# Designing a minibinder against a Peptococcus RNA-binding protein

The target is an RNA-binding protein from Peptococcus, or possibly one domain of it.

Target sequence: MTVLTKKQIKGLRKMAQTTKGTVQVGKSGVTDGTLINLNEALLAHELVKVTVLKNSTDAIGDIAEALADASEAVLVQVIGRQIVLYKQNPDKPFIELADL

Starting binder sequence: SLAALMARALRLTPEQYERASRQVYRDFYRELARERRRGRKTQQELDDDEDYFQLMMTRLRIVHRRAVRLRRAAQ

The two are predicted to dock like this:
Amino acid sequence: MTVLTKKQIKGLRKMAQTTKGTVQVGKSGVTDGTLINLNEALLAHELVKVTVLKNSTDAIGDIAEALADASEAVLVQVIGRQIVLYKQNPDKPFIELADL
Amino acid sequence: SLAALMARALRLTPEQYERASRQVYRDFYRELARERRRGRKTQQELDDDEDYFQLMMTRLRIVHRRAVRLRRAAQ
Repeated sequence: MTVLTKKQIKGLRKMAQTTKGTVQVGKSGVTDGTLINLNEALLAHELVKVTVLKNSTDAIGDIAEALADASEAVLVQVIGRQIVLYKQNPDKPFIELADL
Repeated sequence: SLAALMARALRLTPEQYERASRQVYRDFYRELARERRRGRKTQQELDDDEDYFQLMMTRLRIVHRRAVRLRRAAQ
């Protein structure tokens, strides 16, 4: 289990303020396509903001748990309709946790 | 403690996990109340502590549910 410190979580949340939402969840919920897009985004950027569209009927917390579980990413934040996930790229990490 | 639960969560049954997590929640909020009464932390620091705790408990629940699911699939 990846354990991030309180300082690291706050640092990741600060970075996420300028992160664009590149993955969306709509009325179909968390689909295989959603997970493919999420996993590609996590490999490319490590820190990903997921937007739950207003047409989604699922609880935001349930979506966040499903995404984190399926991608094996760390849940960093759920605020409004935004879900922030972090997963270190095992081959070429981008985000220096020590700098956060 | 949260650390103790994290160390063994993967091996717990759902019943064992639920019991242990309730104890961790009770212990955390008891300590949070003590820190509030001591006045050594600002309200923002207390809020940060609670938010971090909740985030870690959510993460731990996800990891435990996955471990249980994988064990059942292996049977």

All structures here are computed, and each effect comes from comparing predicted interfaces rather than from measurement.

## The target's N-terminus and L75 strand

The first variant is M6->F + T13->D + D27->N. Binder M6, in helix 1, rests against target M1 and V3, while T13 in a loop and D27 in helix 2 have no lasting contact with the target. The combination is expected to reduce affinity, and the starting design remains the current lead. The complex cannot be modelled reliably, so contacts offer no explanation.

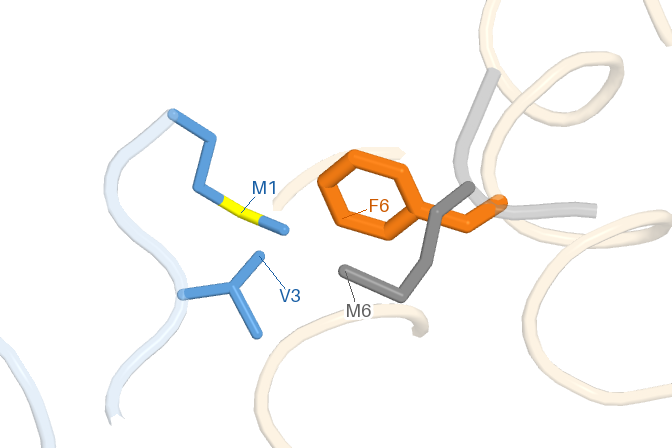
M6->F beside target M1 and V3, with the old side chain gray, the new one orange and target residues blue. Each close-up shows one of several predicted models, with close polar atoms joined by dashes; the description keeps to bonds found in a majority of the models.

Next comes D27->N + R59->N. Binder R59 lies in helix 3, against target M1 and V74. The result is a large predicted gain, and both mutations enter the current lead. N59 touches target L75 and hydrogen-bonds to its backbone, while N27 stays off the interface. Binder M56 now reaches target I9, although binder M6 loses target M1 and binder R66 loses its salt bridge to target E72. A short amide suits an exposed strand backbone, making N59 the likelier cause, though it is not tested alone.

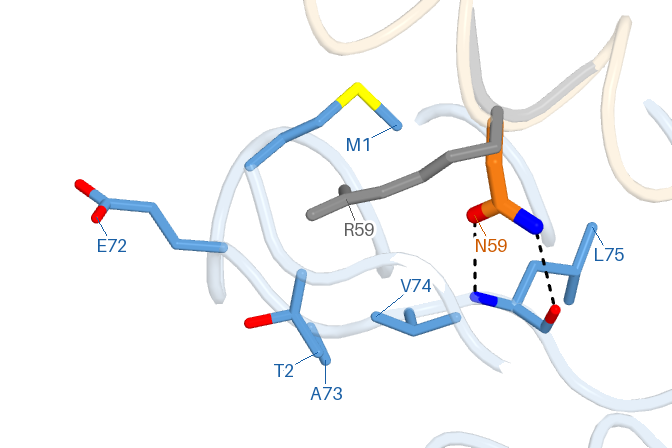
R59->N near target M1, V74 and L75.

In L2->A + M6->F, binder L2 has no regular partner and M6 now touches only target V3. The pair is predicted to be harmless and is not kept. F6 reaches both target M1 and V3, but binder M56 and L60 lose target I9 and M1, respectively, perhaps cancelling any benefit.

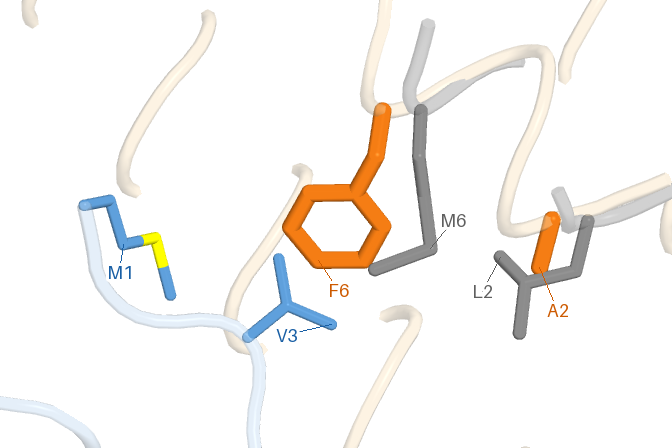
L2->A + M6->F with target M1 and V3.

## Charges along binder helix 3

D48->G + D51->I replaces binder aspartates that form salt bridges with target K10 and R13, respectively. Computed binding goes down sharply. G48 only grazes target K6, and I51 only grazes target R13. Neutral residues cannot complement this basic helix, and glycine may also loosen the binder's own helix.

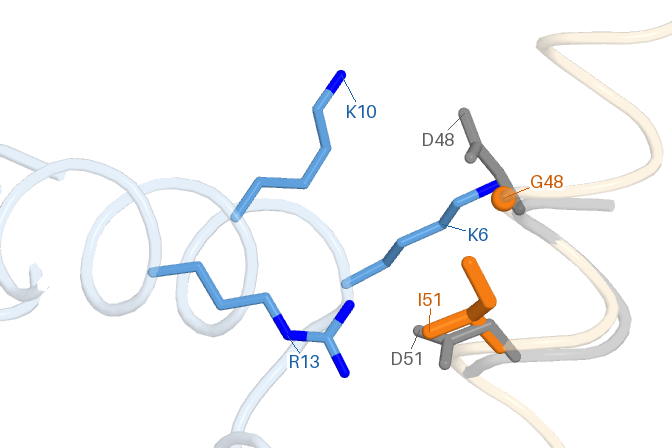
D48->G + D51->I facing target K6, K10 and R13.

In D51->E + V63->A + R66->P, binder D51 pairs with target R13, and V63 touches target M1. Binder R66 bonds to target D69 through both charge and backbone, and leans on target E72. The variant ranks far lower. E51 and A63 keep their partners, but P66 scarcely reaches target D69, and binder R69 loses its salt bridge there too. Proline is the main suspect, since it removes a charge and disrupts helical hydrogen bonding.

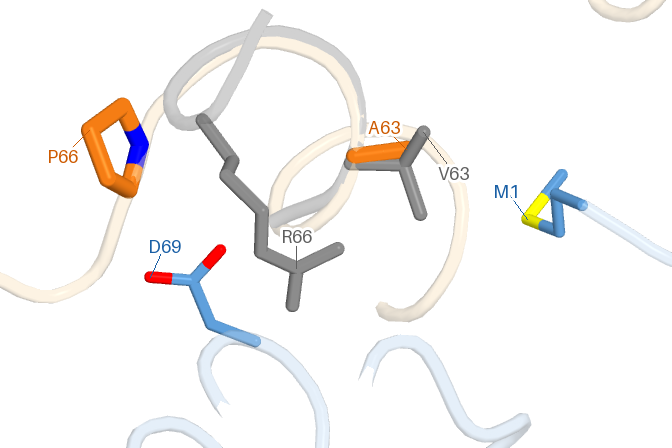
V63->A + R66->P near target M1 and D69, with the old binder laid onto the new pose.

D51->F + N59->Q + R69->N alters the binder's links to target R13, L75 and D69, in that order. A large predicted loss follows, with no dependable model of the complex. Removing charges at both ends of the interface while lengthening the central amide could be responsible, but the effects cannot be separated.

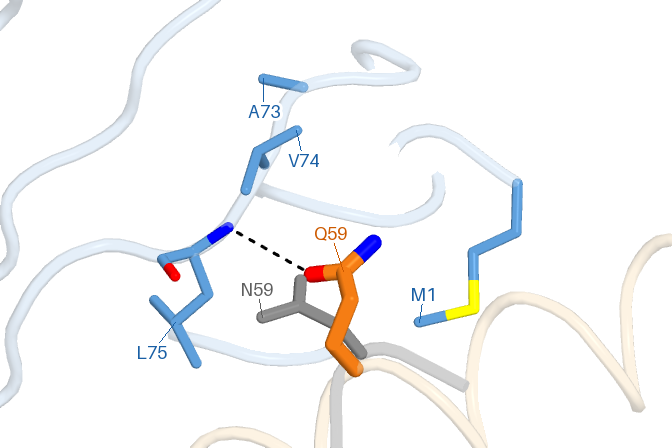
N59->Q near target M1, V74 and L75.

The next variant is M6->S + Y52->L + R61->H. Binder M6 touches target V3, and R61 pairs with target E65. Binder Y52 hydrogen-bonds to the target's L4 backbone and lies along T5, K6 and I9. Computed binding is about unchanged, so the current lead stays. L52 covers target K6, I9 and K10, S6 skims target V3, and H61 disengages. The salt bridges of binder D48 and D49 also vanish. New contacts from binder L10, L55 and M56, to target M1, Q77 and T5 respectively, may compensate.

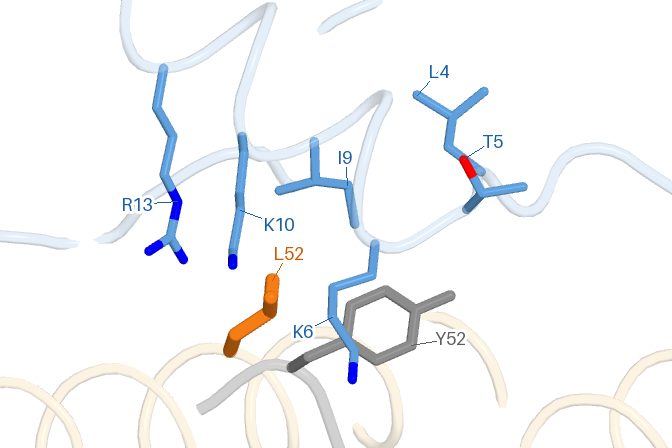
Y52->L among target L4, T5, K6, I9 and K10.

## The middle of the interface and its surroundings

In D51->Y + N59->V + I62->K, the binder's original residues engage target R13, target L75, and the target helix at E65, A68 and D69, respectively. This is expected to reduce affinity greatly. The binder docks differently: Y51 takes the site by target L4, T5, K6 and I9 that Y52 occupied, K62 meets target M1, and V59 merely brushes it. The original alignment probably depends on some of the replaced side chains.

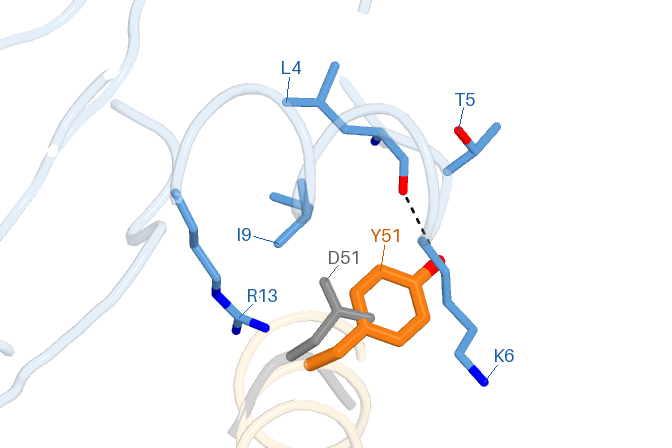
D51->Y with target L4, T5, K6, I9 and R13, the old binder laid onto the new pose.

A4->E + Y25->R changes residues in binder helices 1 and 2 that do not engage the target. The variant ranks level with the current lead and is set aside. Neither new charge finds a target partner, which probably explains the indifference.

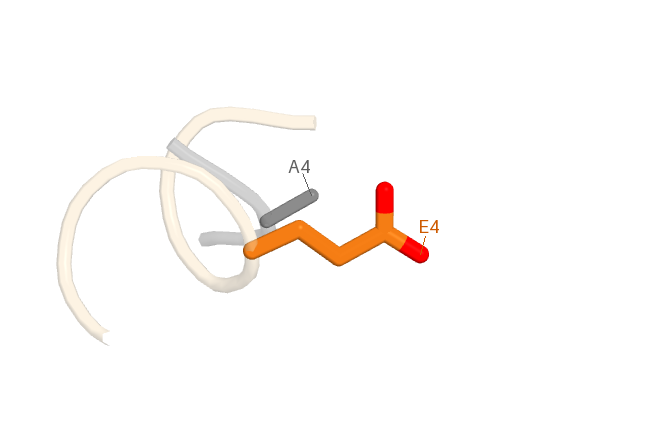
A4->E, with no target residue near enough to draw.

In M6->F + Q54->R + M56->A, binder M6 touches target V3, Q54 has no partner, and M56 touches target I9. Predicted affinity holds steady, and the mutations are not kept. F6 again adds target M1, while R54 and A56 make no persistent contact. The link from binder M56 to target I9 appears dispensable, at least alongside F6.

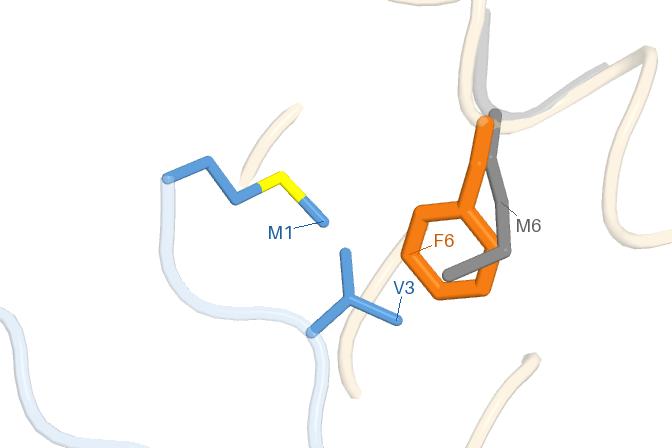
M6->F next to target M1 and V3.

N59->K + V63->Y replaces the binder residues that meet target L75 and M1, respectively. Computed binding falls steeply. K59 turns to target M1, T2 and V3, hydrogen-bonding to the T2 backbone, while Y63 stays on M1. Binder I62 loses target A68, and binder R66 loses target E72. Like the original arginine, lysine may be too long to fit against the strand.

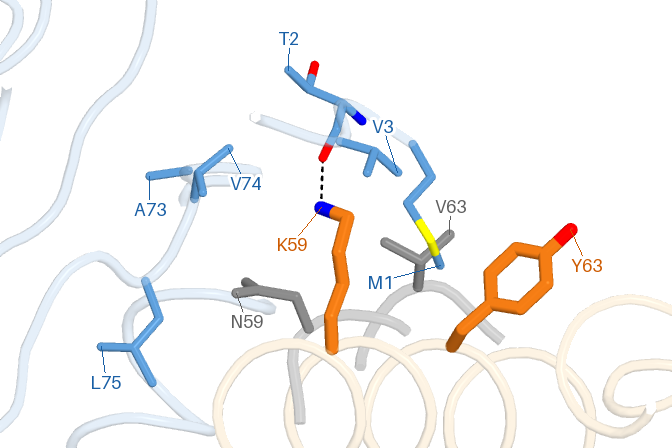
N59->K + V63->Y with target M1, T2, V3 and L75.

N59->F + R61->Y puts aromatic rings where the binder bonds to the target's L75 backbone and pairs with target E65. The pair is predicted to be very harmful, and no trustworthy docking emerges. Since an earlier variant tolerates losing R61, suspicion falls on F59, which is bulky and has no side-chain hydrogen-bonding group.

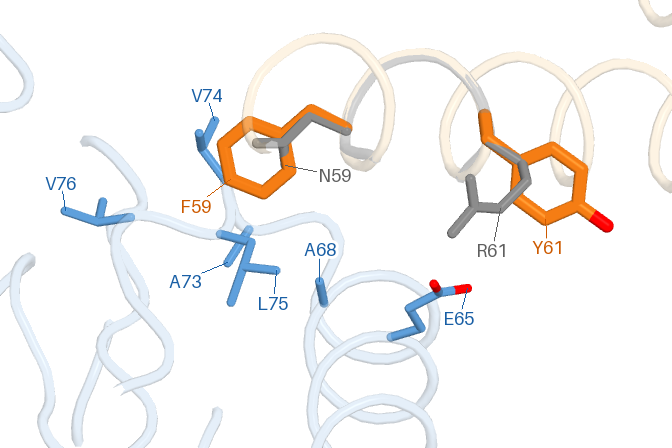
N59->F + R61->Y near target E65, V74 and L75, with the variant laid onto the earlier design's pose.

Y52->R + L55->R + M56->V changes the binder residues surrounding target I9. Binder L55 also touches target L75 and V76, and Y52 bonds to the target's L4 backbone. The variant ranks much lower, and its placement is uncertain. Arginines plausibly suit neither this hydrophobic patch nor the neighbouring positive charges of target K6, K10 and R13.

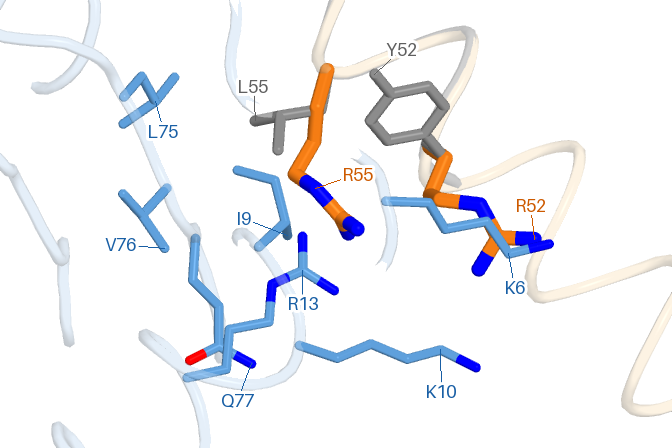
Y52->R + L55->R near target K6, I9, R13 and L75, with the variant laid onto the earlier design's pose.

In I62->N + V63->M, binder I62 sits against target E65, A68 and D69, and V63 against target M1. The predicted loss is large. N62 hydrogen-bonds to the target's E65 backbone and keeps D69 but leaves A68, while M63 retains target M1. Binder Y52 also loses target I9. The new hydrogen bond may be poor compensation for isoleucine's nonpolar fit.

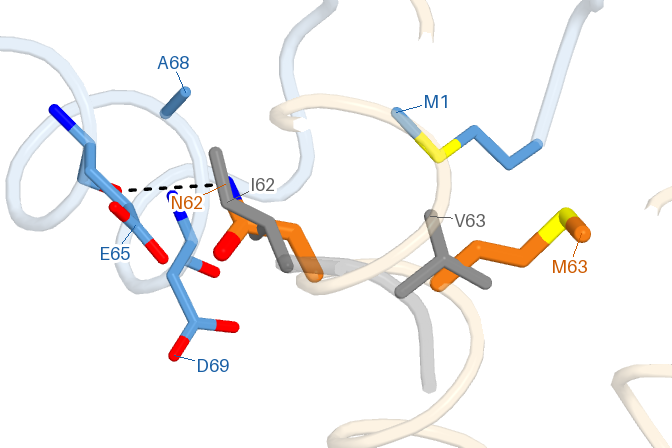
I62->N + V63->M with target M1, E65, A68 and D69.

## The target's acidic patch and basic helix

V63->F + R66->E changes the binder's contact with target M1 and the arginine that engages target D69 and E72. It is expected to reduce affinity. F63 still touches target M1, but E66 brings a negative charge close to both acidic residues, so repulsion is the likely cause.

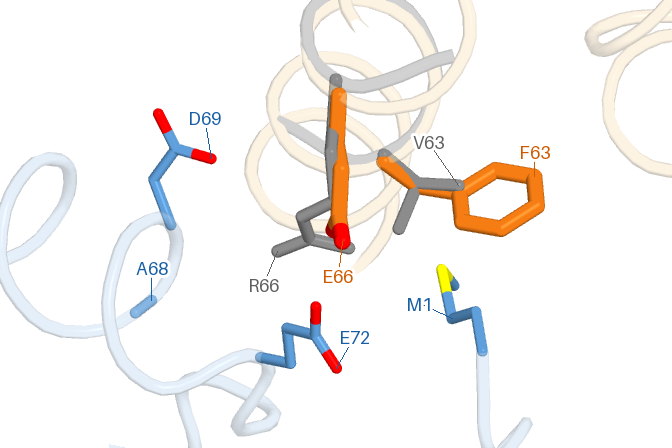
V63->F + R66->E facing target M1, D69 and E72.

A9->F + T13->D + R65->K involves binder positions in helix 1, a loop and helix 3, none consistently touching the target in the current lead. Computed binding goes up, and all three mutations are carried forward. F9 and D13 remain off the interface, and K65 only grazes target E65. Binder L2 gains target V3 and binder M6 regains target M1, while binder T58 and L60 lose target E65 and M1, respectively. Helix 1 may settle differently, but the contacts do not clearly explain the gain.

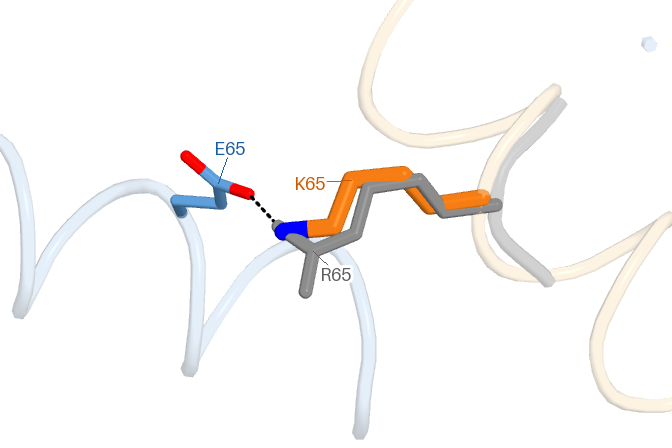
R65->K beside target E65.

In D49->I + L55->Q, binder D49 pairs with target K6, and L55 nestles among target I9, L75 and V76. The variant is predicted to be strongly harmful. I49 hardly reaches target K6. Q55 hydrogen-bonds to target R13 and the L75 backbone and keeps V76, but leaves I9. These polar bonds apparently fail to repay the lost hydrophobic contact and salt bridge.

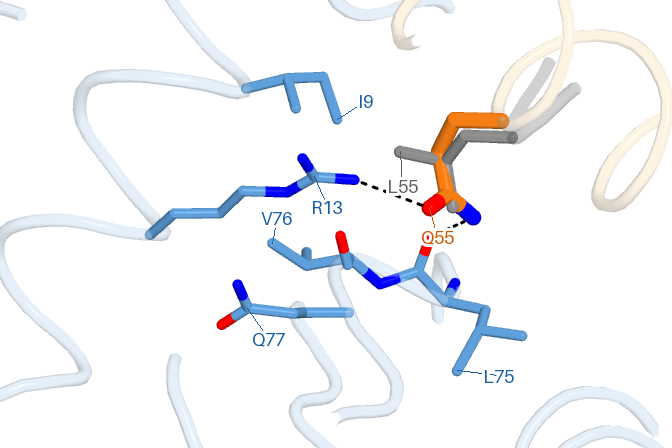
L55->Q among target I9, R13, L75 and V76.

L10->Y + R66->K pairs a binder position lacking regular target contact with the arginine at target D69 and E72. It ranks lower. Y10 finds no partner, while K66 keeps the bond to the target's D69 backbone and forms salt bridges with both D69 and E72. The contacts do not account for the loss, and either mutation could be responsible.

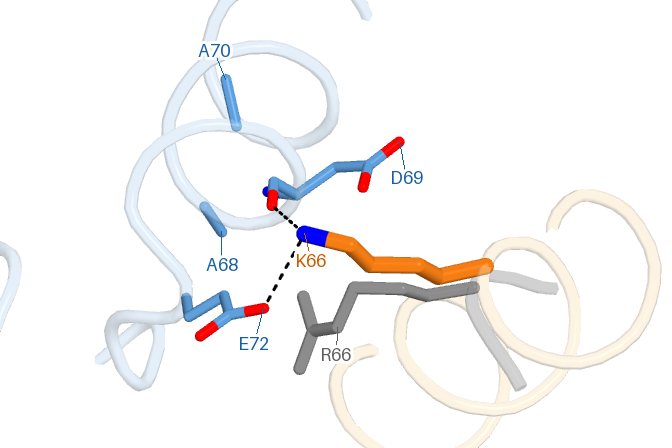
R66->K with target D69 and E72.

I62->V + R66->E shortens the binder residue lying against target E65, A68 and D69, and reverses the charge facing target D69 and E72. Predicted affinity drops sharply. V62 keeps target A68 and D69 but loses E65, and E66 sits near the like-charged target E72. Repulsion probably contributes again, perhaps compounded by a looser fit at binder position 62.

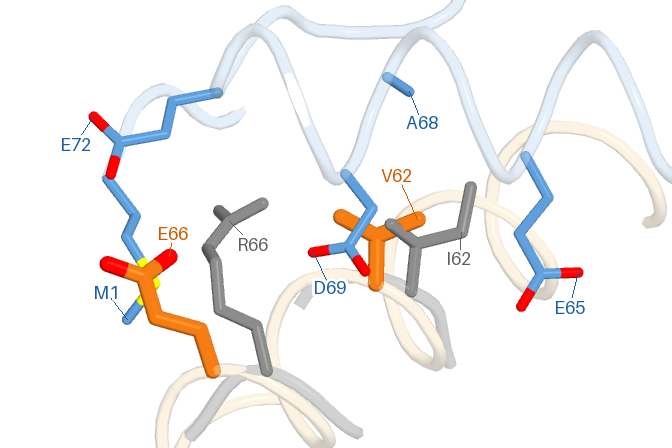
I62->V + R66->E near target E65, A68, D69 and E72.

## What this target wants from a binder

The best design carries A9->F + T13->D + D27->N + R59->N + R65->K. It ranks far higher than the start, with a confidently predicted interface.

Final binder sequence: SLAALMARFLRLDPEQYERASRQVYRNFYRELARERRRGRKTQQELDDDEDYFQLMMTNLRIVHKRAVRLRRAAQ

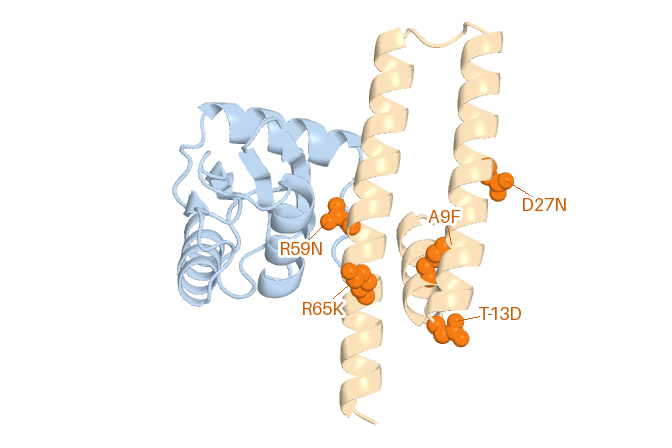
The final complex, with the target pale blue, the binder pale orange and side chains that differ from the start as orange spheres.

The predictions favor an interface carried by binder helix 3, though every variant combines mutations and individual roles remain inferred. Its centre needs nonpolar side chains: binder L55 against target I9, L75 and V76, and binder I62 against target A68. Between them, asparagine is preferred at binder position 59, bonding to the target's L75 backbone. Variants with arginine, lysine, glutamine, valine or phenylalanine there all rank far lower.

At one end, the predictions favor binder D48, D49 and D51 opposite target K10, K6 and R13, although one variant loses the D48 and D49 salt bridges without a net cost. At the other, they favor binder R66 and R69 opposite target D69. Binder position 52 accepts tyrosine or leucine beside target I9, and the modest bulk of V63 suffices at target M1. Binder positions 6, 56 and 61 appear more forgiving.

The changes to avoid, by these predictions, are polar or charged residues at binder positions 55 and 62, loss of the acid at 51, and glutamate or proline at 66. An added hydrogen bond does not appear to make up for disturbing the nonpolar centre.